Binder mutations against a MobA-like NTP transferase domain-containing protein

The target was a MobA-like NTP transferase domain-containing protein from Bacteroidota.

Target sequence: MQATTTLKVEKNAHTCILMKWGVMILAAGEASRMGKAKMLLPFKKTTILAHLIEEIISVEPNIVQLVTGYYHDLIQAQINTDKVNIIQNQDYKLGMSSSITVGLTAMLKACPGLDVLVIVVSDQPFLNRAILLNLLNKQIQTTKGIIASTYNGVMGTPVLLSSAYFTHLCNLTGDKGARVILQQFPADIATIDFELGALDIDTKEDYEQLCKKLNEEDVD

Starting minibinder: QYSLTYASLSDPIRDLLDDQLEFFFGDDDEDDDEELRAAVIANSAMQIAYARYGLPIGELPDDFTFEDEDGNVYTAEDFAGFTIENFQALMAN

Co-folded model of the target and the binder:
Amino acid sequence: MQATTTLKVEKNAHTCILMKWGVMILAAGEASRMGKAKMLLPFKKTTILAHLIEEIISVEPNIVQLVTGYYHDLIQAQINTDKVNIIQNQDYKLGMSSSITVGLTAMLKACPGLDVLVIVVSDQPFLNRAILLNLLNKQIQTTKGIIASTYNGVMGTPVLLSSAYFTHLCNLTGDKGARVILQQFPADIATIDFELGALDIDTKEDYEQLCKKLNEEDVD
Amino acid sequence: QYSLTYASLSDPIRDLLDDQLEFFFGDDDEDDDEELRAAVIANSAMQIAYARYGLPIGELPDDFTFEDEDGNVYTAEDFAGFTIENFQALMAN
Repeated sequence: MQATTTLKVEKNAHTCILMKWGVMILAAGEASRMGKAKMLLPFKKTTILAHLIEEIISVEPNIVQLVTGYYHDLIQAQINTDKVNIIQNQDYKLGMSSSITVGLTAMLKACPGLDVLVIVVSDQPFLNRAILLNLLNKQIQTTKGIIASTYNGVMGTPVLLSSAYFTHLCNLTGDKGARVILQQFPADIATIDFELGALDIDTKEDYEQLCKKLNEEDVD
Repeated sequence: QYSLTYASLSDPIRDLLDDQLEFFFGDDDEDDDEELRAAVIANSAMQIAYARYGLPIGELPDDFTFEDEDGNVYTAEDFAGFTIENFQALMAN
């Protein structure tokens, strides 16, 4: 049988992950409810969060875990797929560490033997399947336990972590995220470039620039 | 009857509407920009209808109404021309 004779987008042609991997989406919001629903701003045909979920599903991870908080009911009502597990972190006010712990605990229960975790945040609108594939390919190339994204001279999300780091994630406290792990284990880190990961939508003007960029690319 | 008022919204839904209005209008007096205000209200109302009734965005019943904090009443006809793409095009210019 012929592989393909048409130009299909090879969704995962260069990735050979033989391990179980999952994506955790942190969408519990900030500690304050004032102006922190940026993930629910209109984006493409839905919201920033809904679009991000579609990008993640397109890479076909073994498990996708969405961690919600204050906006749980609004977010859950908008998710019309069985490809995303949703858990509400009722302790979201304790900080990002509590959301990571709640999410990872749920993922390990649903997918025992999870080997690799990718943590994403819900307010990086330009995260796409190409960036996620870059994380996976870099891990394969380097066999490092941590693959971080770089932007603005810093390392951050999305970040890929091997299961060797799951206990360290569960020991985080306060508003600390995976960045603490990056500081503790520099010898086991490789990076990918994600310049648009630094984009923050704090103002109407930021959102206007996002919309101008989308109009320039809406035929793609 | 699908009738919603600002006072009847749950705290997260009310905060979403307030956050979006504050995000697009802030403290300035842009009362002249009725097209943008209507678009922000339409987007919020559709998210509210989505959450409250499980309706897809853009599929509001003919008898849907929403009363905002100021007492302005919006009907399904007021939202009939709204799409997210039109909203994005408005914001791009």

All structures were modelled, and all binding effects were predicted from those models rather than measured.

1. The first candidate was E85->D/A92->G, in binder helix 3, where E85 grazed target K44 and K45, and A92 rested on target C211 and K212. With both mutations, the modelled complex seemed about as tightly bound, so the starting sequence remained the working design. D85 had no stable contact, and G92 only brushed the target. Gains along binder helices 1 and 2 may have offset losses at binder Q88.

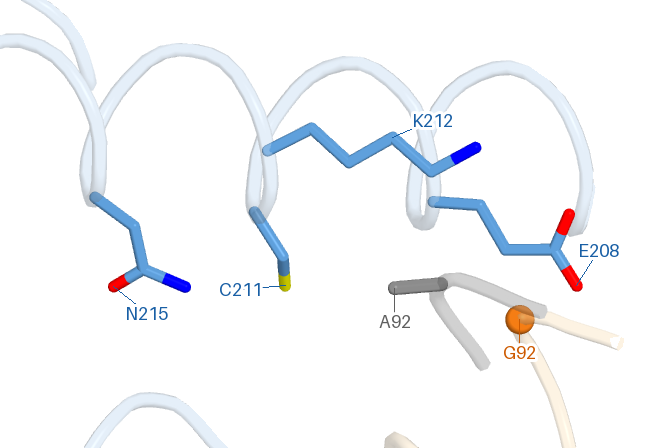
A92->G is shown with the old side chain gray, the new residue orange, and target E208, C211, K212 and N215 blue. Each close-up shows one of several predicted models, with close polar atoms joined by dashes; the text goes by what most predictions agree on, which may be fewer bonds.

2. F24->W changed a helix 1 ring that lay against target L41 and Y207. Following this mutation, the binder was predicted to bind far more weakly. W24 could not be placed reliably; the larger indole may not have fitted.

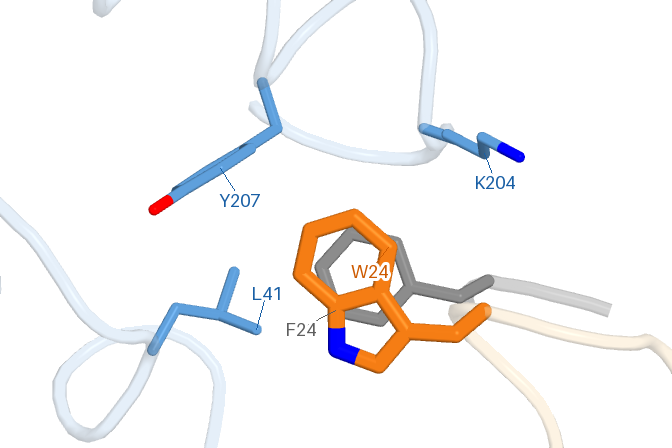
F24->W is shown with target L41, K204 and Y207.

3. D11->W/E85->Q changed two peripheral acids, D11 in helix 1 skimming target Y70, and E85 skimming target K44 and K45. Carrying both, the binder was impaired in predicted binding relative to the working design. Neither new residue had a dependable position, leaving the cause unresolved.

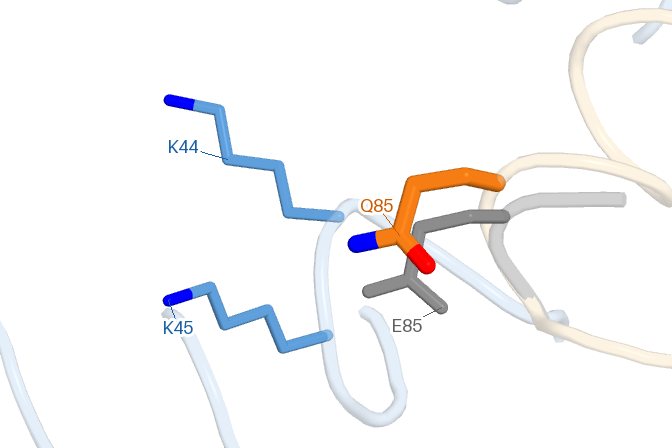
E85->Q is shown with target K44 and K45.

4. L16->F replaced a helix 1 leucine that touched target L40 and L74. When introduced, it greatly improved predicted binding, and this candidate became the working design. F16 kept those contacts and also reached target A37 and Y71. The ring probably filled this hydrophobic patch more fully, outweighing the hydrogen bonds lost by binder D19, Q20 and Q88.

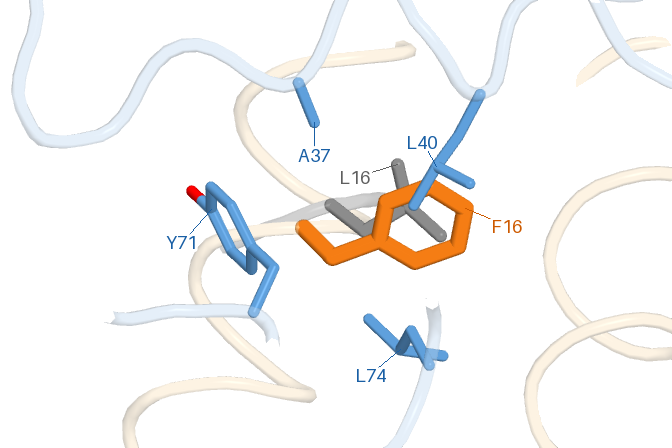
L16->F is shown with target A37, L40, Y71 and L74.

5. F16->V/A92->K changed that ring, seated among target A37, L40, Y71 and L74, and the alanine on target C211 and K212. Together they gave a severely compromised predicted affinity. V16 no longer reached target A37, K92 only grazed target E208, and binder Q47 lost a hydrogen bond to target Q78. Valine may have underfilled the patch, or lysine may have been repelled by target K212.

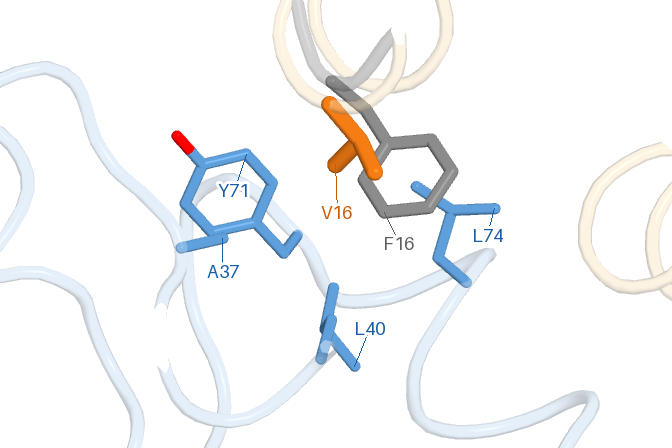
F16->V is shown with target A37, L40, Y71 and L74.

6. F24->E/Y50->V replaced the ring against target L41 and Y207 and a helix 2 tyrosine in faint contact with target A77. With this pair, the modelled binder appeared to bind much less tightly. Both new positions were uncertain. Putting a charge against nonpolar surface was a plausible cause, though this candidate did not separate the mutations.

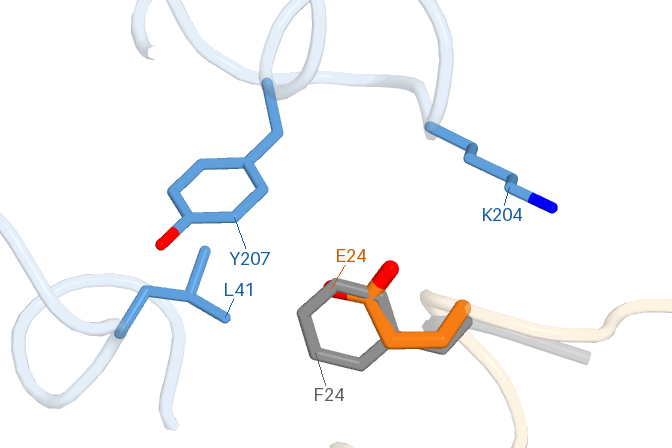
F24->E is shown with target L41, K204 and Y207.

7. F16->G/M91->N changed the ring on the patch around target L40 and a helix 3 methionine lying along target K204, Y207, E208 and C211. With these mutations, the computed complex seemed far more loosely bound. No reliable arrangement emerged for either residue. Both removed hydrophobic bulk, and glycine may also have destabilized helix 1.

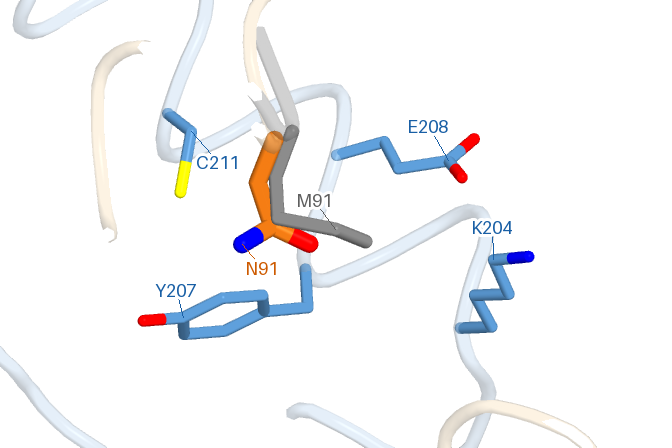
M91->N is shown with target K204, Y207, E208 and C211.

8. F23->L altered a helix 1 ring nestled among target L41, I201, T203, K204 and Y207. Following the change, the binder was expected to bind much more weakly. L23 touched target L41, D202 and T203 and made a main-chain hydrogen bond with target K204, but missed target I201 and Y207. Hydrophobicity alone apparently could not replace the ring's reach and flat face.

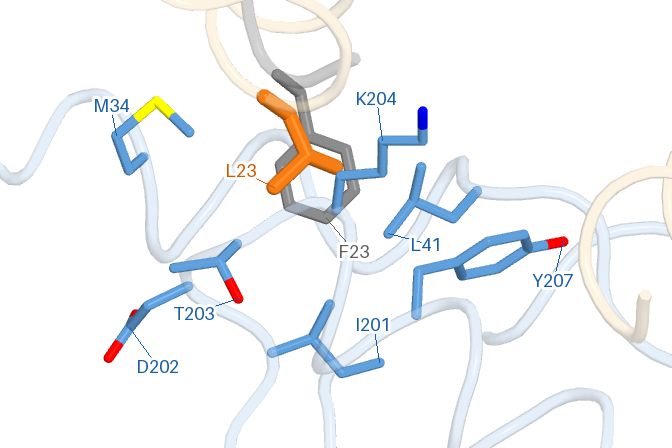
F23->L is shown with target residues including L41, I201, T203, K204 and Y207.

9. D19->F replaced a helix 1 aspartate that touched target K36 and hydrogen-bonded to the backbone of target A37. Carrying it, the binder fell behind the working design in predicted binding. F19 lay against target A37, K38 and L41, but that hydrogen bond was gone. This target loop may have suited a small polar neighbor better than a bulky ring.

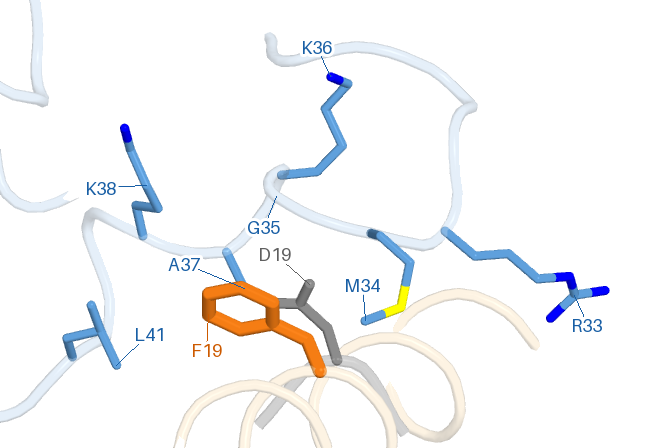
D19->F is shown with target R33 through K38 and L41.

10. F23->N/A92->E changed the ring spanning target L41 and Y207 and the alanine beside target C211 and K212. When introduced together, they greatly impaired predicted binding. The modelling settled on no position for either. Given the result of F23->L, losing the ring was a likely cause, though E92 could have contributed.

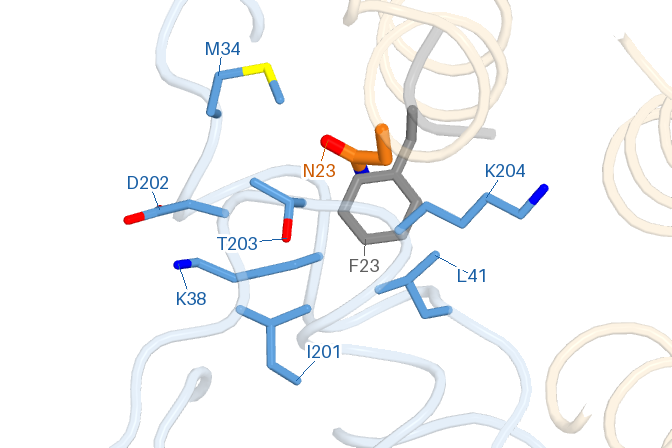
F23->N is shown with target residues including L41, I201, T203 and K204.

11. F24->E, on its own, replaced the ring against target L41 and Y207. It gave a computed affinity that was badly compromised. E24 had no trustworthy placement, but the mutation was evidently harmful without Y50->V. Since tryptophan also fared poorly, this site probably required both the nonpolar character and the size of phenylalanine.

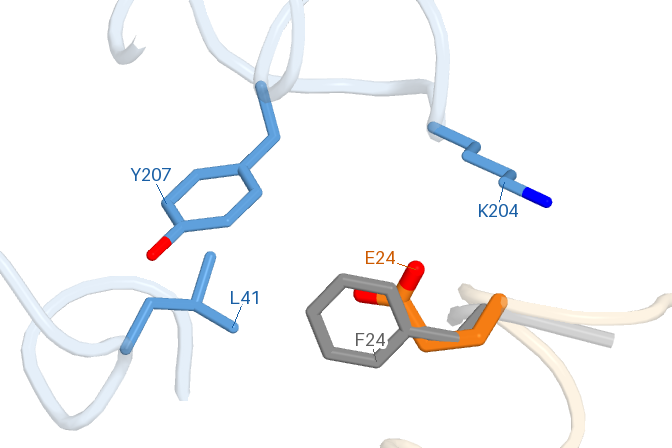
F24->E is shown beside target L41, K204 and Y207.

12. I84->P/A92->L changed both ends of helix 3, where I84 contacted target P42, K44, K45 and T46, and A92 met target C211 and K212. With both, the modelled binder appeared to bind more tightly and became the working design. P84 kept only target K45 and T46, while L92 added target N215, and binder E85 and Q88 settled against target K45 and P42, respectively. Leucine's reach may have helped, as may proline's rigidity near the helix start, but neither was tested alone.

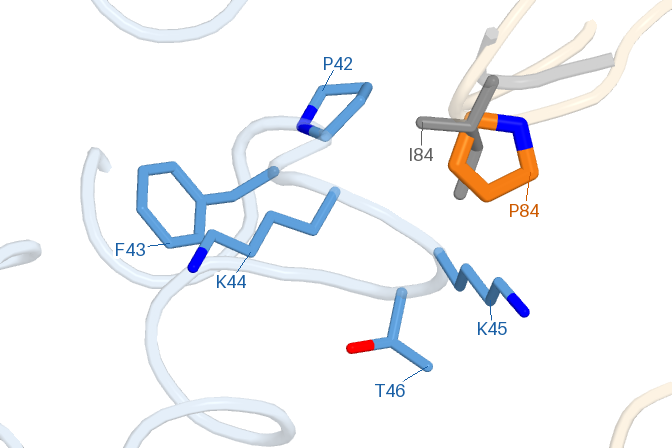
I84->P is shown with target P42 through T46.

13. D19->S/E22->I changed two helix 1 acids: D19 now rested against target G35, and E22 had no persistent contact. With this pair, the predicted complex seemed about as tightly bound, and neither was kept. S19 lightly touched target G35, A37 and Y71, and I22 skimmed target M34. This suggested that position 19 did not strictly need a charge.

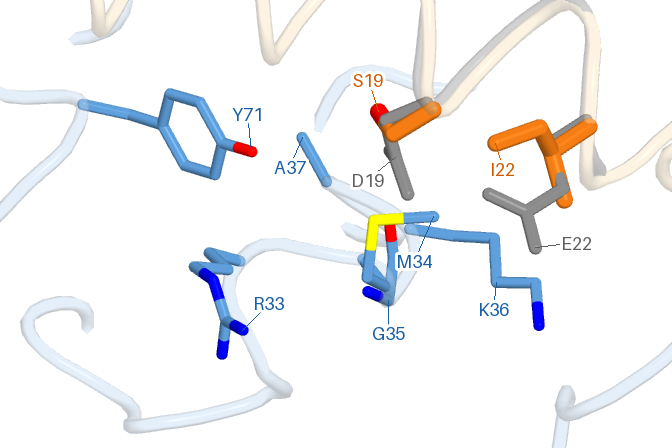
D19->S/E22->I is shown with target R33 through A37 and Y71.

14. I48->M/Y50->A altered helix 2 residues that grazed target L74 and A77, respectively. Following these mutations, the binder was predicted to bind more strongly and became the working design. Both contacts stayed faint, while binder A51 gained target D73 and binder I57 lost target Q78. Helix 2 may have shifted, but the contacts did not clearly explain the gain.

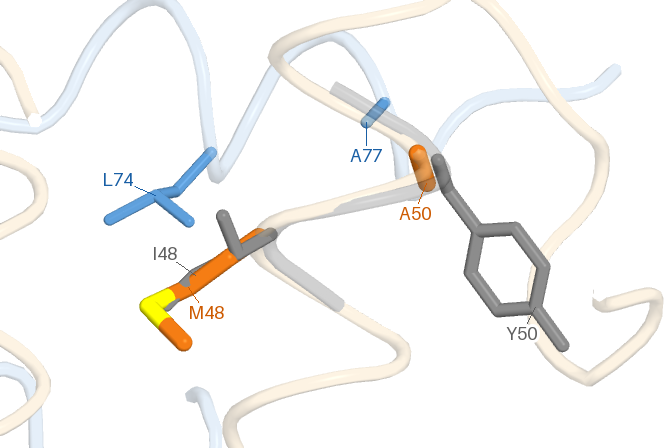
I48->M/Y50->A is shown with target L74 and A77.

15. I13->S/M91->F replaced a helix 1 isoleucine on target L74 and the methionine along target Y207, E208 and C211. Carrying both, the binder was essentially unchanged in predicted binding, and the working design stood. S13 only brushed target L74 and binder F16 lost target Y71, while F91 added target K204. Opposing effects may have cancelled, or both mutations may have been neutral.

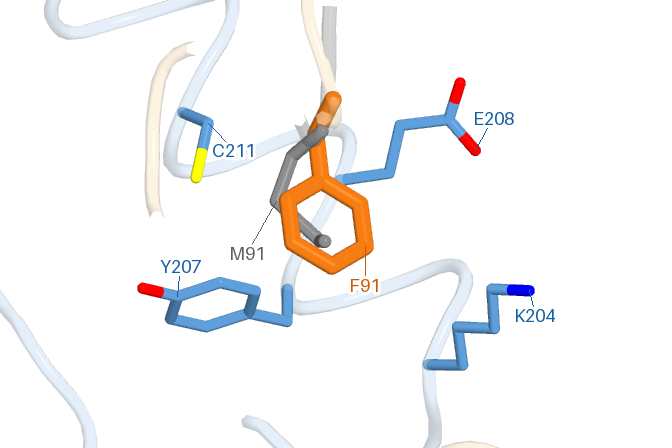
M91->F is shown with target K204, Y207, E208 and C211.

16. F87->T changed a helix 3 ring that bridged target P42 and Y207. With it, the modelled binder appeared to bind less tightly. T87 kept only a glancing contact with target P42, and binder F16 lost target A37 and Y71. Threonine was probably too short to span the target's loop and helix.

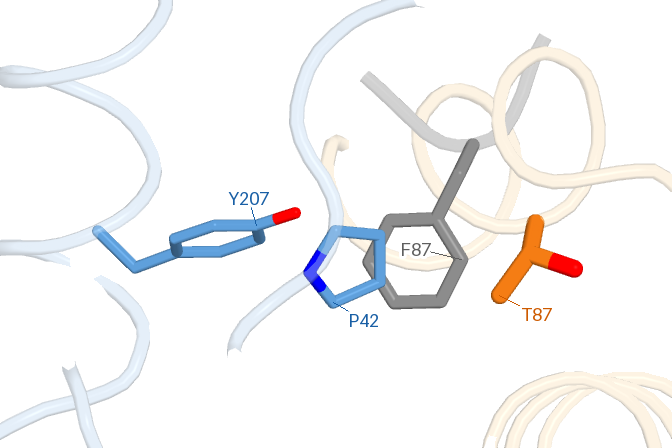
F87->T is shown with target P42 and Y207.

The best design carried L16->F/I48->M/Y50->A/I84->P/A92->L. It was predicted to bind far better than the start, and its interface was modelled with confidence.

Final sequence: QYSLTYASLSDPIRDFLDDQLEFFFGDDDEDDDEELRAAVIANSAMQMAAARYGLPIGELPDDFTFEDEDGNVYTAEDFAGFTPENFQALMLN

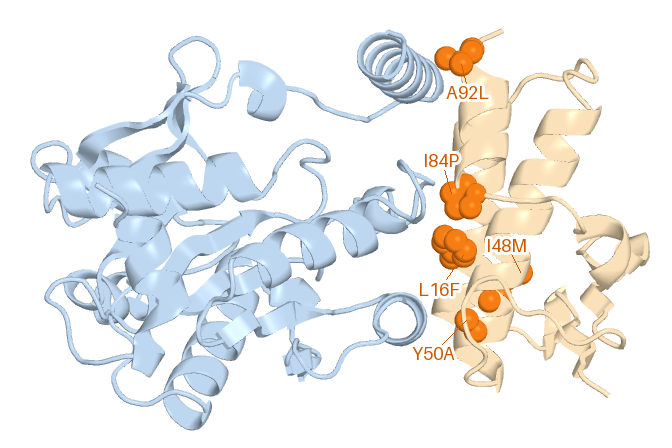
The final complex is shown with the target pale blue, the binder pale orange, and side chains that differ from the start as orange spheres.

The predictions favored an interface built on binder phenylalanines: F16 against target A37, L40, Y71 and L74; F23 and F24 around target L41 and Y207; and F87 between target P42 and Y207. Along the target helix bearing C211, they suited hydrophobic binder residues, with M91 (or possibly F91) beside L92. The binder pairs P84/L92 and M48/A50 were supported only as pairs. Hydrogen bonds from binder D15 to target Y70, binder Q47 to target L40 and Q78, and binder Q88 to target K44 completed the final model, though these binder positions were never varied.

Binder position 19, hydrogen-bonded to target Y71 in that model, appeared best kept small and polar. The changes to avoid, by these predictions, were a bulky ring at binder position 19, smaller side chains at 16, 23 or 87, and either an acid or a larger ring at 24.